Mutations in a nanobody designed against a Clr5 domain-containing protein

The target was a Clr5 domain-containing protein from Sclerotiniaceae, possibly a single domain of it.

Target sequence: METQTIEFTVEQLLDLHRYWITELFIMDKKSEEEIVNLLHHHKIDVTPSTLHSYLSNWNLLTPRSYMPEYADHRSQC

Starting nanobody, numbered sequentially along the chain: QVQLQESGGGLVQAGGSLRLSCTTSGFTYPPYEISWFRQAPGEEREFVGAINLIAGRTDYADSVKGRFTISRDNAKNTFYLQMNSLKTEDTAVYYCAAKVYVPGRGGRTILTIYWGQGTQVTVSS

Backbone model:
């Protein structure tokens, strides 16, 4: 079995998953609580206040920002 | 421990179809992504597609979009790559990979990537 490991902070994980978090919030209309629970299930240990701050920083909390300028989420593996 | 076991590879005529399987077991923490890669002789491993298990969404390389589909069984431990309208350029060893987050020390999180052994797909004209 071949394995690779990389270490991250919670903040780095939120940035890496920005595209998916945006889709959950905007397209799937998940609440912040629901998103926190999904992230916790996958061991992204974000606080609700930290998630809220990131959604604000991504300009997703205003009605006119449904398609934010986020980068291509495909990662190099 | 953790195992990814691929199956379903083989020889197929161009225009044909194959379904690959990736059976997962032994995970302590649920993976957040299952992905497929392929590698032709003399080439670097290339991304084919992925299912993100946080958002429940799939994504595909442009070269396979519309022809390949990733799906998951009801037991959620087997993932499929359905390959339709196969072309000779799809000939490669196909690998599944799983990305999982493991808690680290000091508030850090460790991304661990597990790879399967690969299964050969050969598309003849």
């Amino acid at each position: 079995m071949e394995t690779q490991t990389i270490e991250f902070t919670v903040e780095q994980l939120l940035d890496l998953h920005r595209y998916w978090i945006t889709e959950l919030f905007i397209m799937d209309k998940k609440s912040e609580e629901e998103i926190v629970n999904l992230l916790h299930h996958h061991k992204i240990d974000v606080t609700p206040s930290t998630l809220h701050s990131y959604l604000s920083n991504w300009n997703l909390l205003t009605p006119r920002s449904y398609m934010p300028e986020y980068a291509d989420h495909r990662s190099q593996c | 421990q953790v195992q990814l076991q691929e199956s379903g590879g083989g020889l197929v005529q161009a225009g044909g179809s194959l379904r690959l399987s990736c059976t997962t077991s032994g995970f302590t923490y649920p993976p957040y992504e299952i992905s497929w890669f392929r590698q032709a002789p003399g080439e670097e491993r290339e991304f084919v597609g992925a299912i993100n298990l946080i958002a429940g969404r799939t994504d595909y390389a442009d070269s396979v979009k519309g022809r390949f589909t990733i799906s998951r069984d009801n037991a959620k431990n087997t993932f499929y790559l359905q390959m339709n309208s196969l072309k000779t350029e799809d000939t490669a060893v196909y690998y599944c990979a799983a990305k999982v987050y493991v808690p680290g020390r000091g508030g850090r999180t460790i991304l661990t990537i597990y790879w399967g052994q690969g299964t050969q797909v050969t598309v003849s004209s």

All structures and effects on binding were computed predictions, not measurements.

The first design combined R57L in CDR2 with Y101L in CDR3. In the starting nanobody, R57 lay against target W20 and formed salt bridges with E23 and D28, while Y101 touched target L13, H17 and I44 and hydrogen-bonded to H17. The pair was predicted to be strongly deleterious, and the starting sequence remained the parent, the design on which further mutations were made. No reliable bound arrangement emerged. Leucine can supply neither the charge nor the hydroxyl, a likely cost, though the two effects could not be separated.

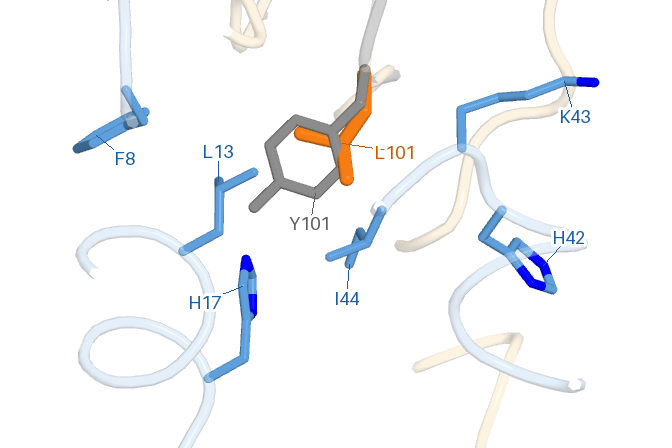
Y101L beside target L13, H17 and I44, with the old side chain gray, the new one orange and target residues blue. In every panel, a dashed line is a polar contact in that particular model; a bond that most other predictions lack is treated as absent in the text.

Next came L111M and Y114S, both in CDR3. L111 made a backbone hydrogen bond with target I6 and rested on I6 and F8, and Y114 covered target M1 and T3. These mutations were predicted to be neutral and were not kept. M111 reproduced the leucine's contacts, while S114 only grazed target E2. Methionine apparently served as a similar hydrophobic group, and the ring at 114 may have contributed little.

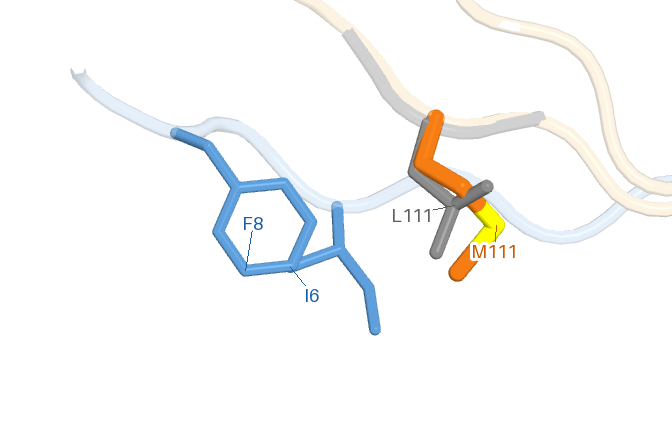
L111M with target I6 and F8.

T109Y and I113T altered two CDR3 residues that paired, backbone to backbone, with a target strand: T109 with F8, and I113 with Q4. T109 also touched target L13. The predicted effect was deleterious. Y109 kept its backbone bond and reached target V10, L13, I44 and the backbone of D45, but T113 lost its bond to Q4. Other contacts shifted too, with binder R57 leaving target W20. Weaker strand pairing may have outweighed the added packing, or the tyrosine may have displaced the nanobody.

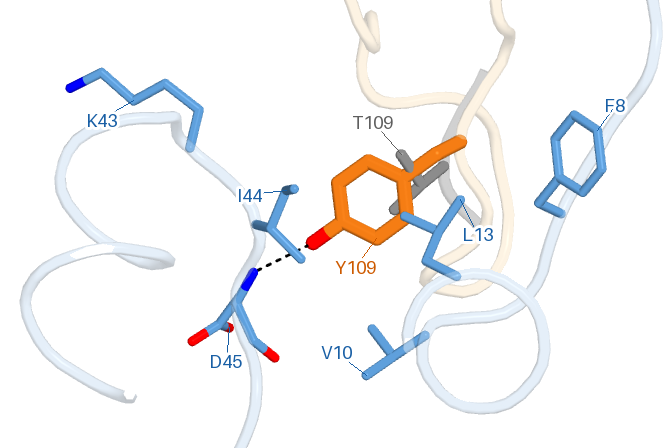
T109Y among target F8, V10, L13, I44 and D45.

L111A shortened the binder leucine that sat on target I6 and F8. This was predicted to be deleterious. Alanine preserved the backbone bond and the F8 contact but no longer packed against I6, suggesting that nonpolar bulk over the strand mattered in addition to the pairing.

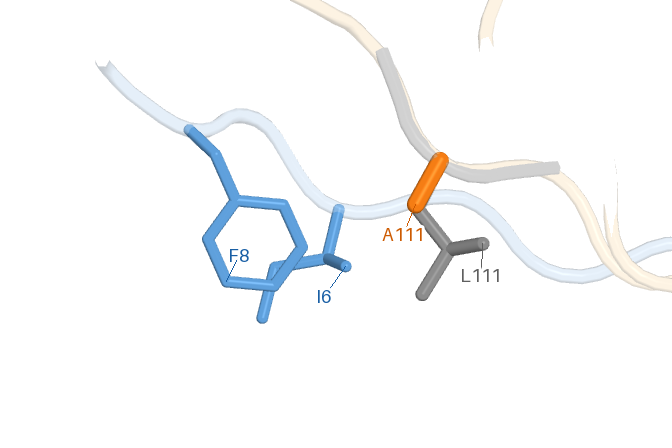
L111A next to target I6 and F8.

Y29N in CDR1 was tried with L53F in CDR2. Y29 leaned on target K43, and L53 only brushed target H42. Together they were predicted to be beneficial, and this design became the parent. N29 still met K43, and F53 remained marginal at H42. Elsewhere, binder I54 gained target H17, while binder A55 and L111 lost their packing on target L24 and I6, respectively. These contacts did not explain the gain, and neither mutation could be credited alone.

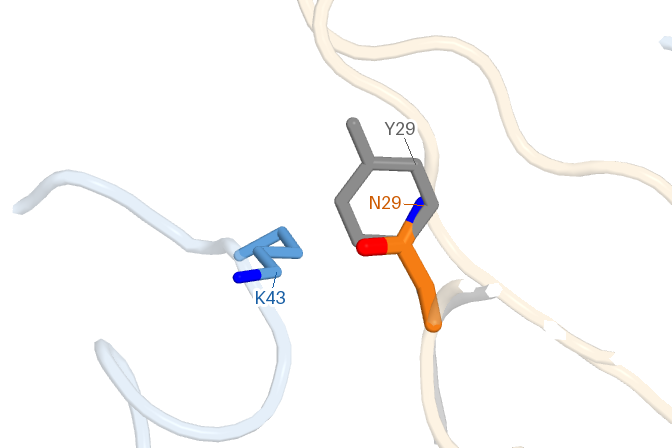
Y29N beside target K43.

The following design carried T109H and I113N. In the parent, T109 paired with target F8 and touched L13, while I113 paired with target Q4 and touched C77. The combination was predicted to be severely deleterious, and the complex could not be modelled with confidence. Both original residues were β-branched, a shape that favors strands, so replacing them with polar residues lacking that branch may have undermined the pairing at both ends.

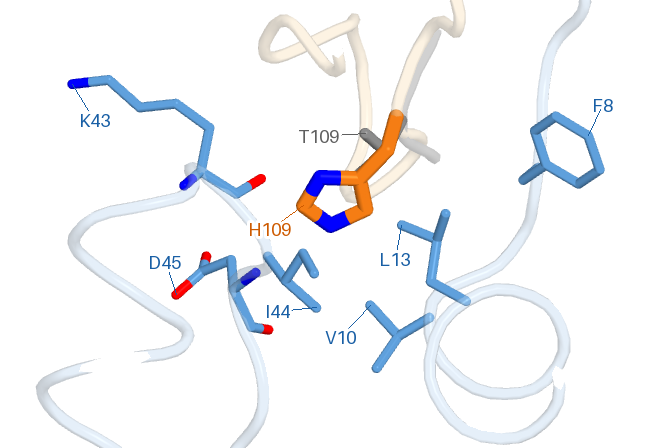
T109H with target F8, V10, L13 and I44.

L111V changed the leucine that now bonded to the backbone of target I6 and packed only on F8. The mutation was predicted to be deleterious. Valine retained both interactions, but binder Y32 lost target H42, and binder E33, F37 and F47 picked up target W20, R74 and H73, respectively. The local contacts gave no clear cause, although valine, like alanine, may have been too short to cover the strand well.

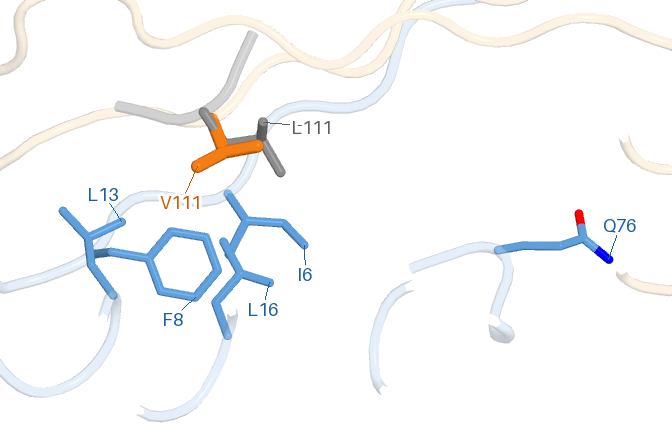
L111V near target I6, F8, L13 and L16.

N29R replaced the CDR1 asparagine lying against target K43. A deleterious effect was predicted, so N29 stayed. The arginine still touched K43 but brought its positive charge close to the lysine's, making repulsion a likely explanation.

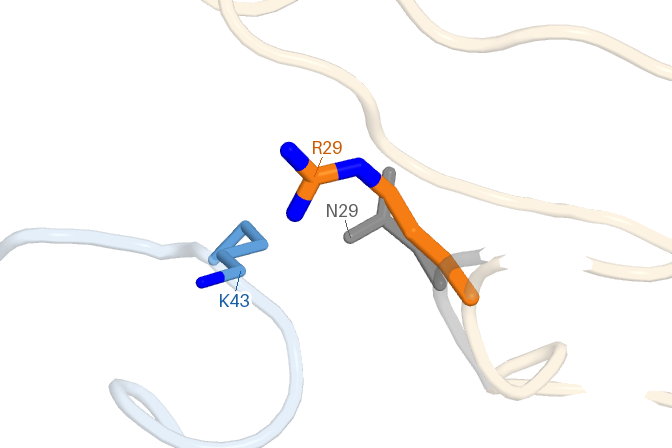
N29R alongside target K43.

T109V exchanged a hydroxyl for a methyl group on the residue that paired with target F8 and touched L13. It was predicted to be beneficial and joined Y29N and L53F in the parent. V109 kept both interactions, and binder P103 gained a contact with target K43. Valine has threonine's size and strand-favoring branch, and its wholly nonpolar surface probably suited the neighboring target leucine better.

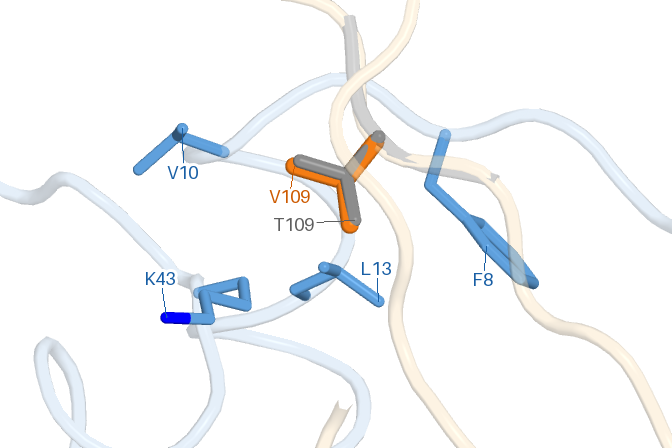
T109V with target F8, V10, L13 and K43.

Y32R in CDR1 and N52D in CDR2 each introduced a charge. Y32 had rested on target H17 and H42, and N52 on target W20. The design was predicted to be strongly deleterious. R32 held only H17, and D52 scarcely reached W20, although binder Y101 gained target H42. Charged groups are costly to strip of water and probably fitted poorly against these rings, but either mutation could have dominated.

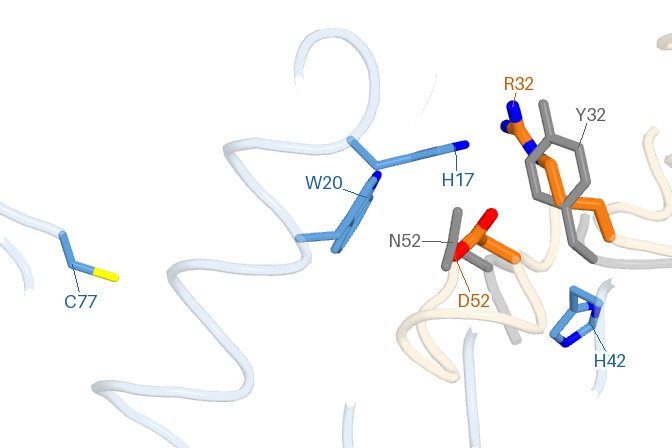
Y32R and N52D near target H17, W20 and H42.

Another CDR3 design joined L111Y to Y114K. L111 paired with target I6 and lay on F8, while Y114 contacted target M1 and T3. The prediction was a large deleterious effect. Y111 kept the backbone bond and touched both I6 and F8; K114 hydrogen-bonded to T3 but lost M1. Binder I113 gained packing on target Q4, and binder P30 lost packing on target H42. Such modest changes did not account for so large a drop. Since serine had been tolerated at 114 alongside M111, the cause may have been the bulky, polar ring at 111 or the new charge at 114.

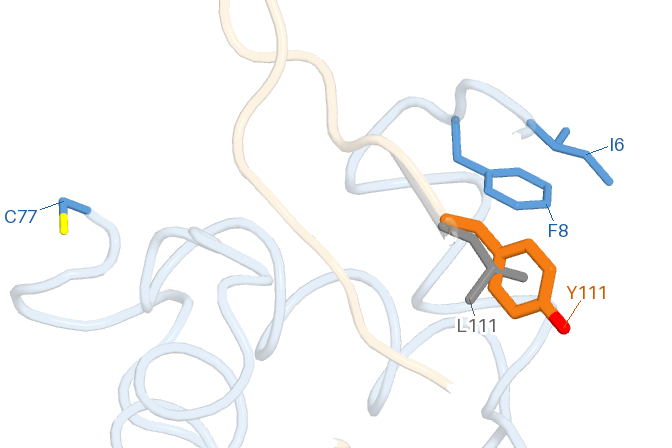
L111Y with target I6, F8 and C77.

R108T removed a CDR3 arginine that lay along target E7 and T9. The change was predicted to be neutral, and the parent kept R108. Threonine gave up T9 but touched and hydrogen-bonded to E7, which binder I110 now also reached. The gains and losses plausibly cancelled.

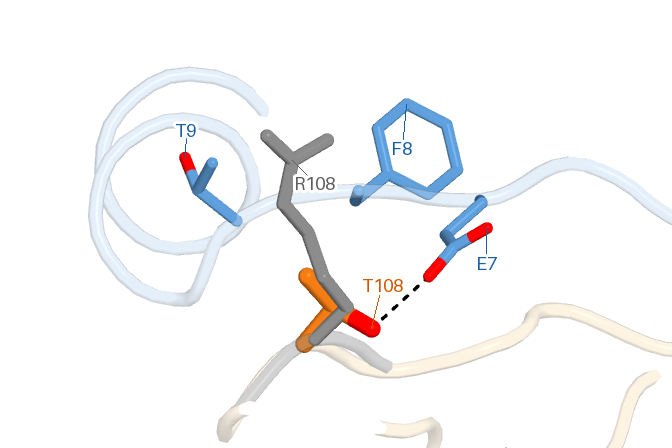
R108T beside target E7, F8 and T9.

I113T was then made alone, at the binder residue paired with the backbone of target Q4. It was predicted to be deleterious. This time the backbone bond survived, so the contacts offered no explanation; isoleucine's greater nonpolar bulk may have helped hold CDR3 in shape. The result suggested that I113T had contributed to the earlier loss when combined with T109Y.

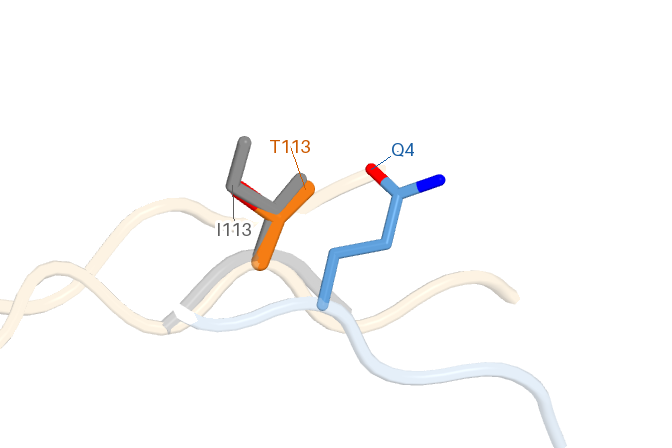
I113T next to target Q4.

T112E placed an acidic side chain where the binder's threonine had rested on target T5. Its predicted effect was neutral, and it was not carried forward. E112 only skimmed target Q4 and T5, implying that close side-chain packing here added little.

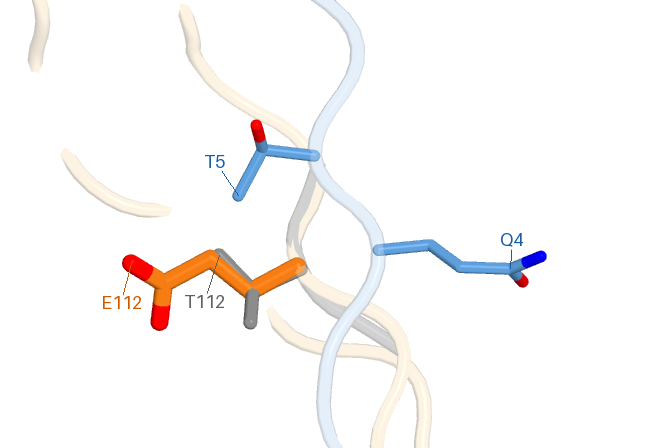
T112E with target Q4 and T5.

N52Q lengthened the CDR2 amide that touched target W20. This too was predicted to be neutral, leaving the parent unchanged. Glutamine maintained the contact, so the tryptophan seemed to accept an uncharged amide of either length.

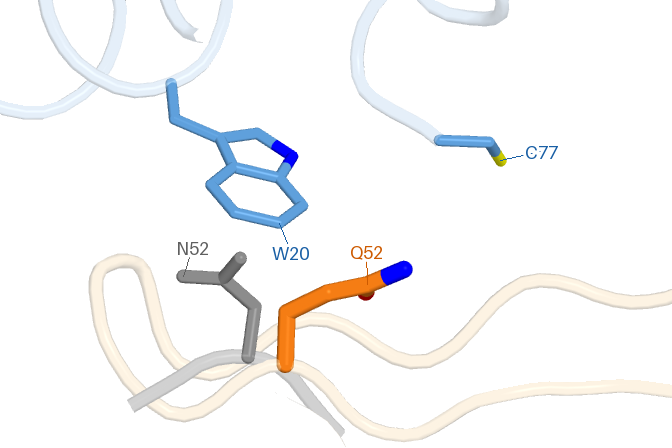
N52Q near target W20 and C77.

I54W in CDR2 was combined with I110R in CDR3. I54 touched target H17 and H42, and I110 touched target T5. The pair was predicted to be beneficial, and both mutations were kept. W54 spread across target H17, L38, L39, H42 and I44 and hydrogen-bonded to H42, while R110 lay against target E7. Binder R108 also gained target F8, and binder V109 gained target I44. The indole probably filled the space between the target's helices more fully, and arginine may have complemented the acidic E7, but neither mutation was tested alone.

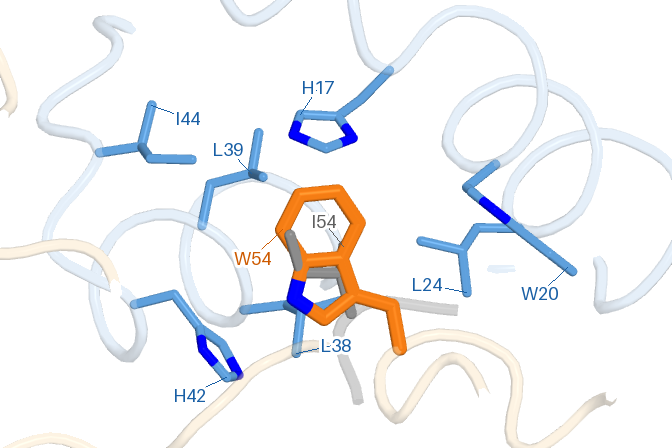
I54W among target H17, L38, L39, H42 and I44.

That design was the best overall. It carried Y29N, L53F, I54W, T109V and I110R, a set predicted to be strongly beneficial relative to the starting nanobody, and its interface was modelled with confidence.

Final nanobody: QVQLQESGGGLVQAGGSLRLSCTTSGFTNPPYEISWFRQAPGEEREFVGAINFWAGRTDYADSVKGRFTISRDNAKNTFYLQMNSLKTEDTAVYYCAAKVYVPGRGGRVRLTIYWGQGTQVTVSS

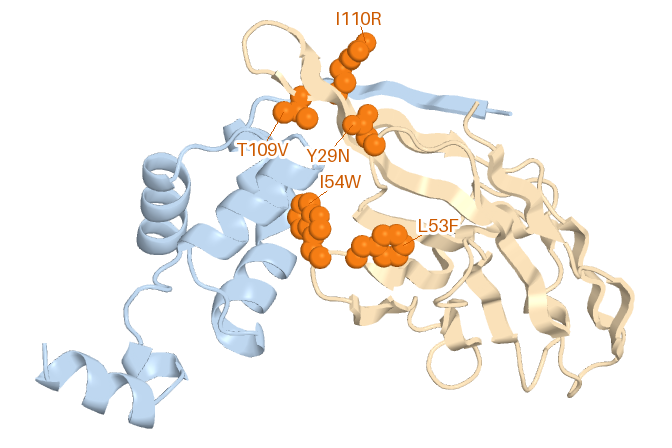
The whole final complex, with the target pale blue, the binder pale orange and side chains that differ from the start as orange spheres.

For this target, the predictions favored a binder that paired with the N-terminal strand while covering the adjacent helices. Binder V109, L111, I113 and W115 made the backbone bonds to target F8, I6, Q4 and E2, respectively. Side chains along this stretch mattered as well: valine was preferred to threonine at 109, leucine or methionine suited 111, and isoleucine was preferred to threonine at 113. Binder positions 108, 112 and 114 were more forgiving, and the best design presented arginines at 108 and 110 to target E7.

On the helices, the favored design set aromatic residues at binder 32, 54 and 101 around target H17, H42 and the nearby nonpolar side chains. It kept an uncharged amide at binder 52 against target W20, and binder R57 bridging target E23 and D28. Support for most of these choices came from paired mutations, so their individual importance was less certain.

The predictions argued against arginine at binder 29 beside target K43, short side chains at 111 and polar ones at 113. With the same caution about pairs, they also disfavored adding charges at binder 32 and 52, combining tyrosine at 111 with lysine at 114, and trading the polar interactions of binder R57 and Y101 for leucines.